Side-chain swaps in a minibinder against a GSKIP domain-containing protein

The starting design was a 91-residue minibinder that lay with its second helix along a GSKIP domain-containing protein from Bacteroidota. All structures and binding outcomes described here came from a predictive model, not from measurement.

The target sequence, possibly a single domain of the protein, was: MRVVKEIPHFRFKITVFSWNNKYIIKIEDAHLEQSFKIDSTEVAGLDELEAMLTEDFLLSVLKRFSEMGKDFADSYRNRYANLNKS

The starting binder was: QQALSEAEDERIIRILERIIRILQRIQEAMERRRARLAREARASGAGAEEAAERLAIADSGYFRLLRIMDIVTEKLFEFRRRLRRRRRQQQ

Co-folded model of the target and the binder:
């Protein structure tokens, strides 16, 4: 797996990897990440791939991170409640 | 009038960007503190139980900060989208 680009963003860490005829877009936010894979034959190159990372798409990514973060925080907090049951 | 609305939107965007940068610096400090408390809570010895209790409190504040940062970020996207619409309508 090879890093082919790091895309600057004010809120997320965005890294594009090349692996096994795929591009992998990793978007990180704190303790969470989302990964998107696309076959390299489905895009003409990195410019087309970057064009897919619109603000509307990244807003959707943010909404998923918010849901993931809430769920993970609830699960993490509940480990203390489970200890009280024992 | 339209230029004033664009200028107002641009000003709000800059403020939100500044707030996000501040929140990110606080996030990094909280992460360092949480990592230290986690190590102390895992260690054998005096203070491990107290460190675990302090970690639980710190976790609550940390996750709240992340939710606040998400809200501010969503507002920033909203204003950037609004600014783009205004500029398209002038073309």
């Amino acid at each position: 797996m090879r890093v082919v680009k790091e895309i600057p963003h004010f809120r997320f860490k965005i890294t594009v990897f090349s692996w096994n005829n795929k591009y992998i877009i990793k978007i990180e936010d704190a303790h969470l990440e989302q990964s998107f894979k696309i076959d390299s034959t489905e895009v003409a190159g990195l410019d087309e791939l970057e064009a897919m990372l619109t603000e509307d798409f990244l807003l959707s990514v943010l909404k998923r991170f918010s849901e993931m973060g809430k769920d993970f925080a609830d699960s993490y907090r509940n480990r203390y409640a489970n200890l009280n049951k024992s | 009038q339209q230029a004033l609305s664009e200028a107002e939107d641009e000003r709000i965007i800059r403020i939100l960007e500044r707030i996000i940068r501040i929140l990110q610096r606080i996030q990094e400090a909280m992460e360092r503190r949480r990592a230290r408390l986690a190590r102390e809570a895992r260690a054998s010895g005096a203070g491990a139980e107290e460190a675990a209790e302090r970690l639980a409190i710190a976790d609550s504040g940390y996750f709240r900060l992340l939710r606040i940062m998400d809200i501010v970020t969503e507002k920033l996207f909203e204003f950037r989208r609004r600014l783009r619409r205004r500029r398209r309508q002038q073309q």

Early in helix 2, binder A56, D59 and F63 met the target surface around Y76 and Y80. Midway along, binder M69, D70 and T73 gathered around the target's loop residue R11. Its neighbor F10 was approached by binder L76 and, from helix 1, I20 and Q24. Binder F77 sat between target F10 and a helical patch of L58, L59 and L62, while binder R80, R81 and R84 formed salt bridges with target E55 and D56.

The first variant combined the binder swaps R80→E, R81→K and R84→K, and ranked far worse than the start. The arginines had paired with target E55 and D56, but the altered binder could not be placed reliably. Lysine preserves a positive charge and glutamate reverses it, making position 80 the likeliest culprit, although the swaps were not separated here.

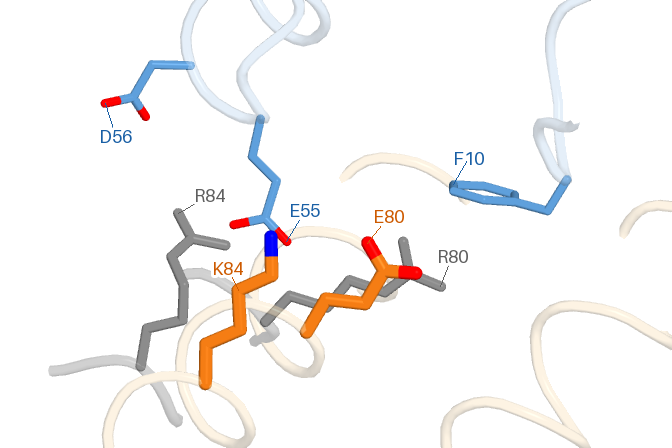
R80→E and R84→K beside target F10, E55 and D56, with old side chains in gray, new ones in orange and target residues in blue. Here and below, any dashes link polar atoms that lie close in one sampled model; the text goes by what most predictions agree on, which may be fewer bonds.

The swap L76→A was predicted to be harmless, with no real gain, so the start remained the current lead. Alanine still reached target F10, which binder E17 now also touched, while binder D59 lost its hold on target Y76. The bulk of leucine appeared dispensable.

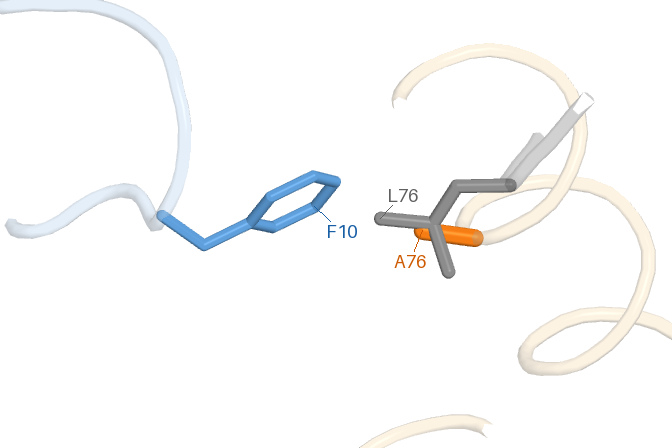
L76→A next to target F10.

Pairing R34→W with R81→M was predicted to be very harmful. Binder R34 had only grazed target Y76, whereas R81 had bridged to target D56. With no trustworthy model of the new complex, the loss could not be assigned to either swap.

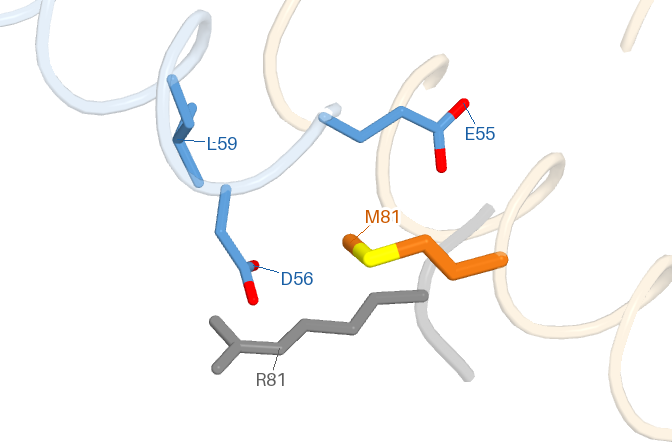
R81→M with target E55, D56 and L59.

On its own, R80→E ranked far worse than the current lead. The arginine had rested against target F10 and formed a salt bridge with target E55; with glutamate, the binder's placement became uncertain. An acid facing an acidic patch was probably repelled, which would suffice to explain the first variant too.

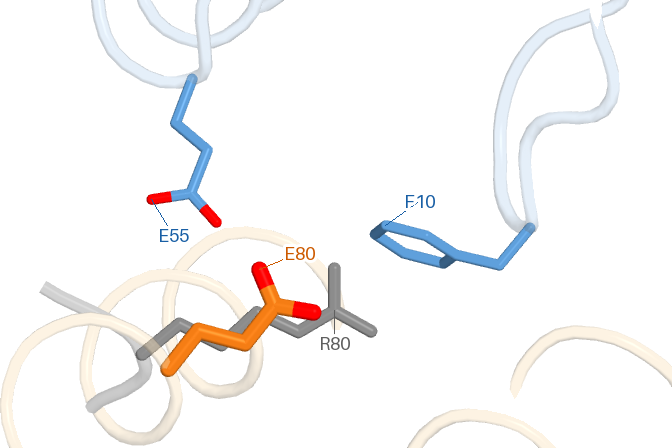
R80→E near target F10 and E55.

Together, Q24→V, F63→L and F77→E were predicted to destabilize the complex severely. Valine cannot make glutamine's hydrogen bond to the backbone of target F10, leucine offers less surface to target H31, A73 and Y76, and glutamate would put a charge among the target's leucines. The last seemed especially costly, but no dependable structure emerged to confirm it.

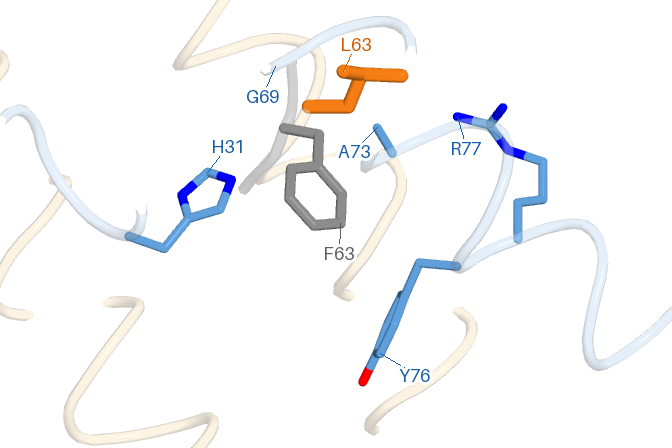
F63→L, with the variant laid onto the earlier design's pose, among target H31, G69, A73, Y76 and R77.

The variant carrying F77→L and R81→Q was inferior by the score. Binder L77 kept target F10 but no longer reached E55 or the leucine patch, and Q81 scarcely met target D56. Binder R80 also lost its salt bridge to target E55. This end of the interface seemed to loosen, though neither swap could be blamed individually.

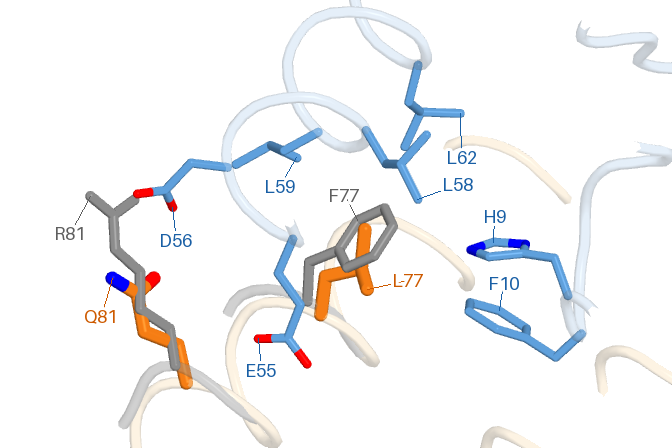
F77→L and R81→Q with target H9, F10, E55, D56, L58, L59 and L62.

With R81→I, predicted affinity was higher, and the variant became the current lead. Isoleucine lay against target D56 in place of the salt bridge, and binder M69 gained a backbone hydrogen bond to target R11. Exposed salt bridges often contribute little because water competes for both charges, so compact packing may have been worth more here.

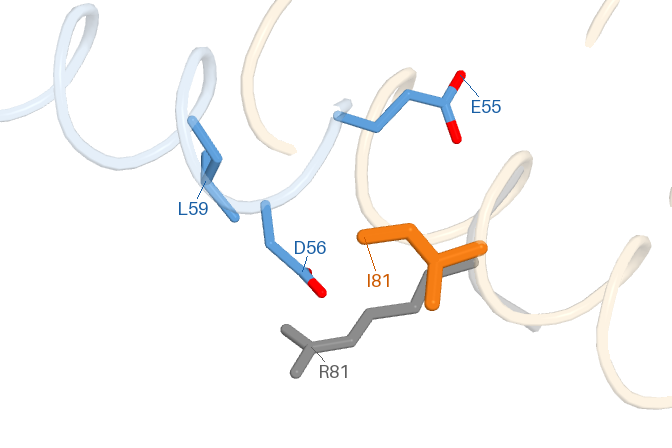
R81→I alongside target E55, D56 and L59.

The combination of L55→I, F77→V and I81→Y ranked far worse than this lead. Binder I55 found target Y80, but V77 retained only target L59, and Y81 had no lasting partner. The binder shifted, and its D59 parted from target Y76. Valine may have been too short to span the gap between target F10 and the leucines, although the other swaps could have contributed.

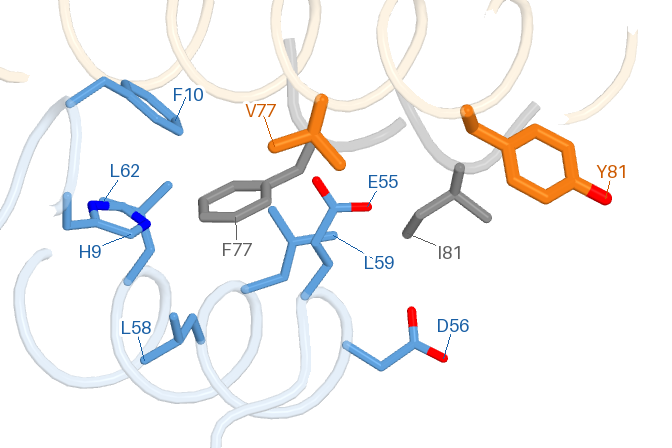
F77→V and I81→Y with target H9, F10, E55, D56, L58, L59 and L62.

The swap S60→L was predicted to be helpful and joined I81 in the current lead. Serine had made no consistent contact, whereas leucine leaned on target R77; farther along, binder R85 gained a salt bridge to target D56. Arginine has a hydrocarbon stem beneath its charged tip, which plausibly gave the longer, nonpolar side chain a surface to cover.

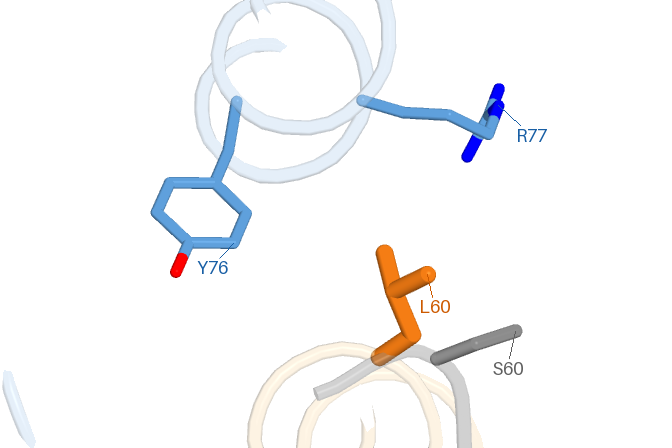
S60→L beside target Y76 and R77.

In helix 1, I20→V with Q27→R lowered predicted affinity. The shorter valine nearly lost touch with target F10, and arginine, like glutamine before it, only brushed target A30. A salt bridge gained between binder R80 and target E55 did not compensate. Thinner packing around target F10 was the most plausible cause.

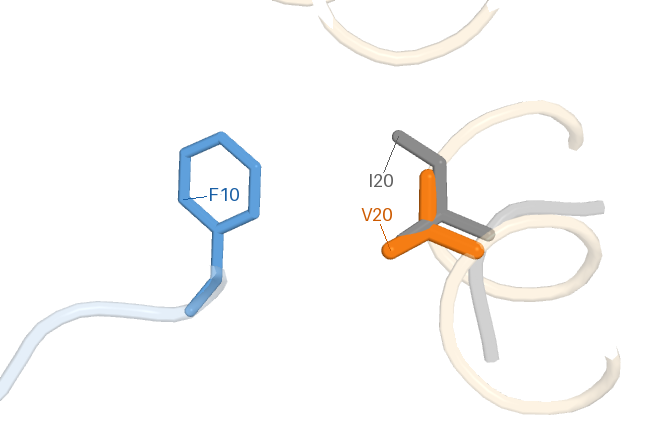
I20→V next to target F10.

Combining Q27→K with F77→Y left the ranking about level, and neither swap was kept. Lysine stayed at the fringe of target A30. Tyrosine preserved most of the ring's packing, though not with target L62, and hydrogen-bonded to target H9. Elsewhere binder R67 met target G69, while binder M69 stopped packing against target R11, so gains and losses may have cancelled.

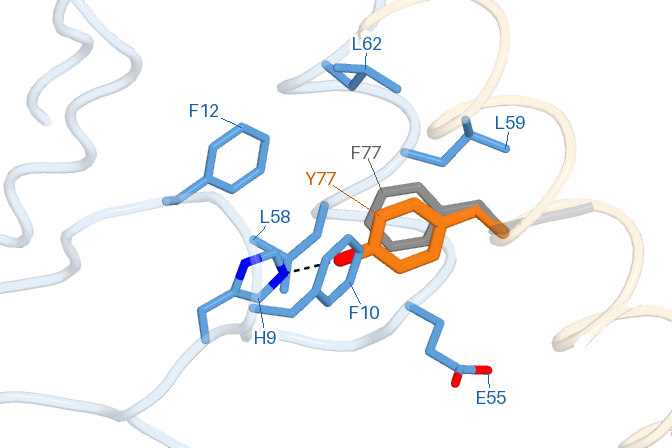
F77→Y among target H9, F10, F12, E55, L58, L59 and L62.

The swap A56→D was predicted to destabilize the complex. In the current lead, alanine only skimmed target Y76 and Y80; aspartate made a salt bridge to target R79, and both packed against and hydrogen-bonded to target Y80. These added contacts did not explain the result, although stripping water from a carboxylate can cost more than its new bonds repay.

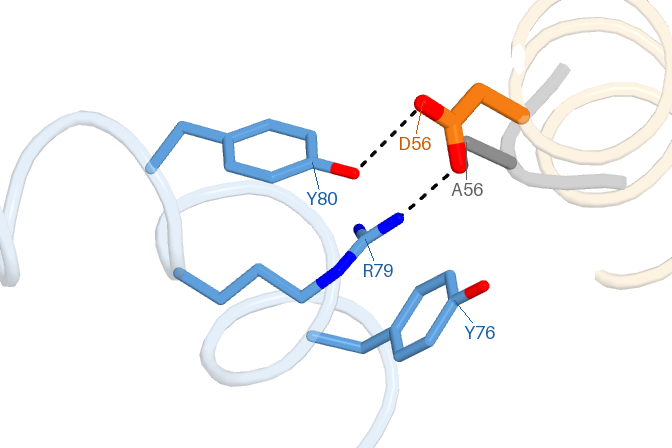
A56→D with target Y76, R79 and Y80.

Tried alone, F77→L was predicted to be harmless, but did not displace the current lead. Leucine held target F10 and L59 while giving up E55, L58 and L62. An aromatic ring thus seemed unnecessary in this setting, perhaps because leucine still linked the target's loop to its helix.

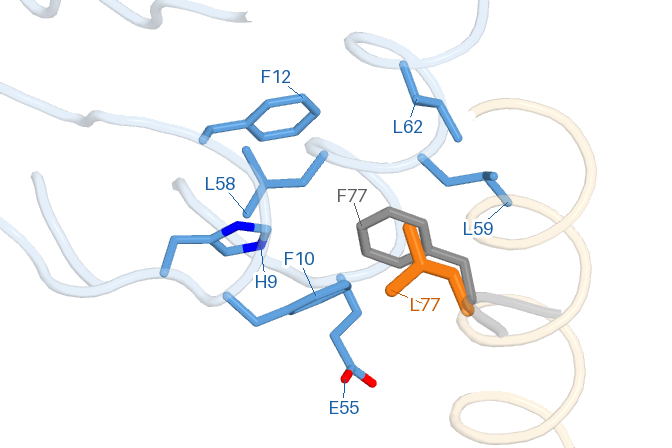
F77→L among target H9, F10, F12, E55, L58, L59 and L62.

A variant with L60→A, F63→L and E74→I was far inferior by the score. Alanine lost target R77, and L63 kept only target A73, releasing H31, F72 and Y76. Binder I74 extended its reach from target L59 to L62 and K63, but binder I20 and Q24 lost their contacts with target F10. Shrinking the side chains at 60 and 63 probably outweighed any gain at 74, though their shares remained unknown.

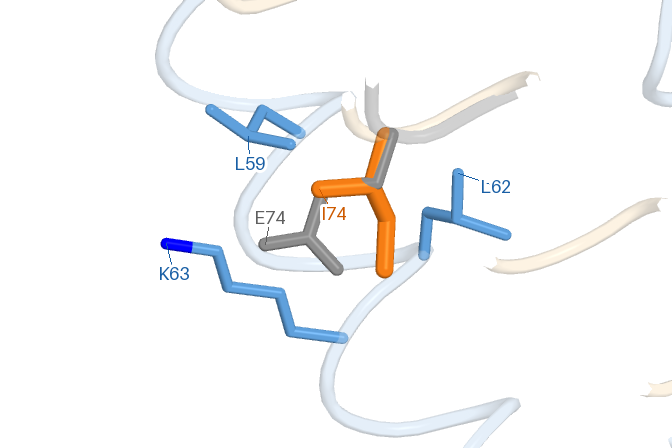
E74→I beside target L59, L62 and K63.

Introduced together, Q27→R, D59→T and F77→L ranked better, and all three entered the current lead. This time binder R27 settled against target A30 and formed a salt bridge with target D29, despite the like charge of target R11 nearby. Threonine stayed against target Y76 without aspartate's hydrogen bond, and leucine again held target F10 and L59. Since F77→L had been neutral alone, the benefit probably involved one or both of the other swaps.

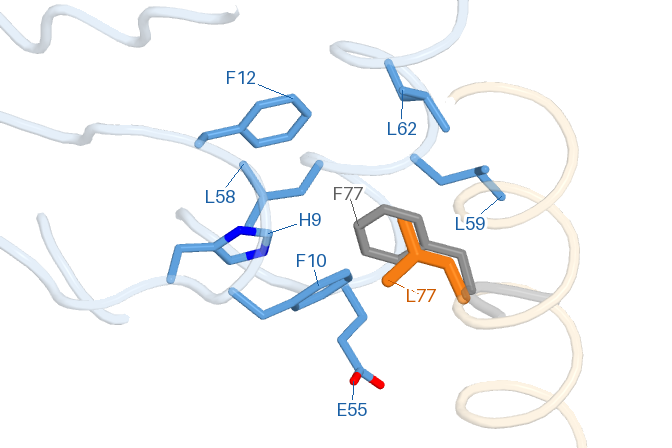
F77→L with target H9, F10, F12, E55, L58, L59 and L62.

The pair R67→A and L76→A was predicted to stabilize the complex, and both were retained. Binder A67 gave up the contact with target G69, while A76 still touched target F10. In helix 1, binder E17 reached target F10, I20 added target R11, and Q24 moved its hydrogen bond from the backbone of target F10 to that of R11. A smaller residue at 76 may have made room for helix 1, but that swap had earlier been neutral, suggesting that R67→A or the intervening changes mattered.

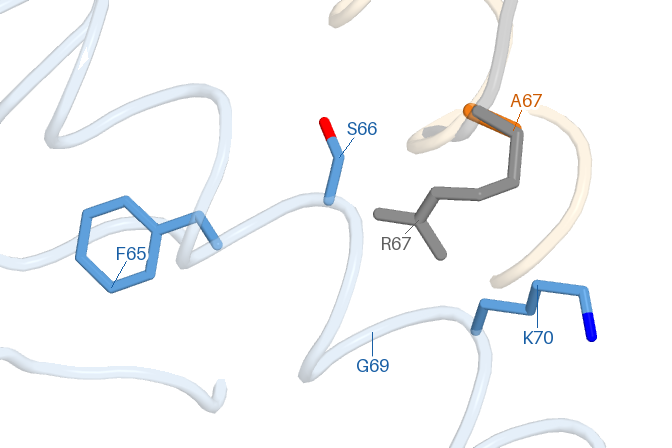
R67→A near target F65, S66, G69 and K70.

This variant was the best overall and ranked far better than the start, with a confidently predicted interface. It carried Q27→R, D59→T, S60→L, R67→A, L76→A, F77→L and R81→I.

Its sequence was: QQALSEAEDERIIRILERIIRILQRIREAMERRRARLAREARASGAGAEEAAERLAIATLGYFRLLAIMDIVTEKALEFRIRLRRRRRQQQ

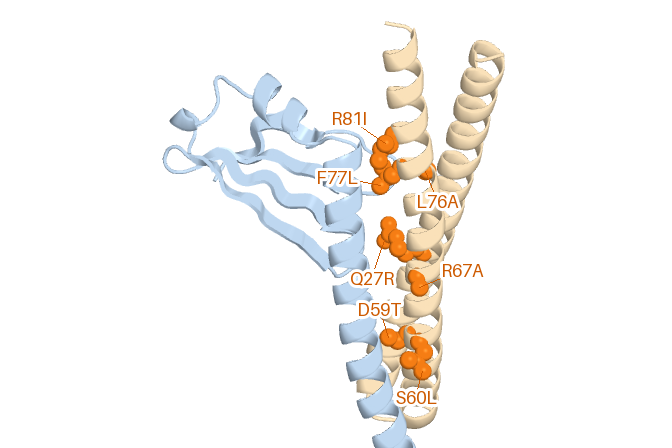
The whole final complex, with the target in pale blue, the binder in pale orange and side chains that differ from the start as orange spheres.

Overall, the predictions favored a binder that enclosed the target's F10–R11 loop and covered the adjoining helices with nonpolar side chains. Around the loop, the best design used hydrophobic I20 and M69, hydrogen-bonding Q24 and T73, and acidic D70, with alanine sufficient at 76. Binder position 77 suited a sizeable, largely nonpolar residue reaching both target F10 and L59, whether phenylalanine, tyrosine or leucine. Near target Y76 and R77, the favored arrangement was leucine at binder position 60 and an aromatic ring at 63. Opposite target E55 and D56, it was isoleucine at binder position 81 between arginines at 80 and 84.

The predictions argued most directly against acids at binder positions 80 and 56. Less certainly, because these swaps came only in combinations, they disfavored valine or glutamate at 77 and smaller side chains at 20 and 63. They also did not reward salt bridges for their own sake: predicted affinity fell when one was added at binder position 56 and rose when one gave way to packing at 81.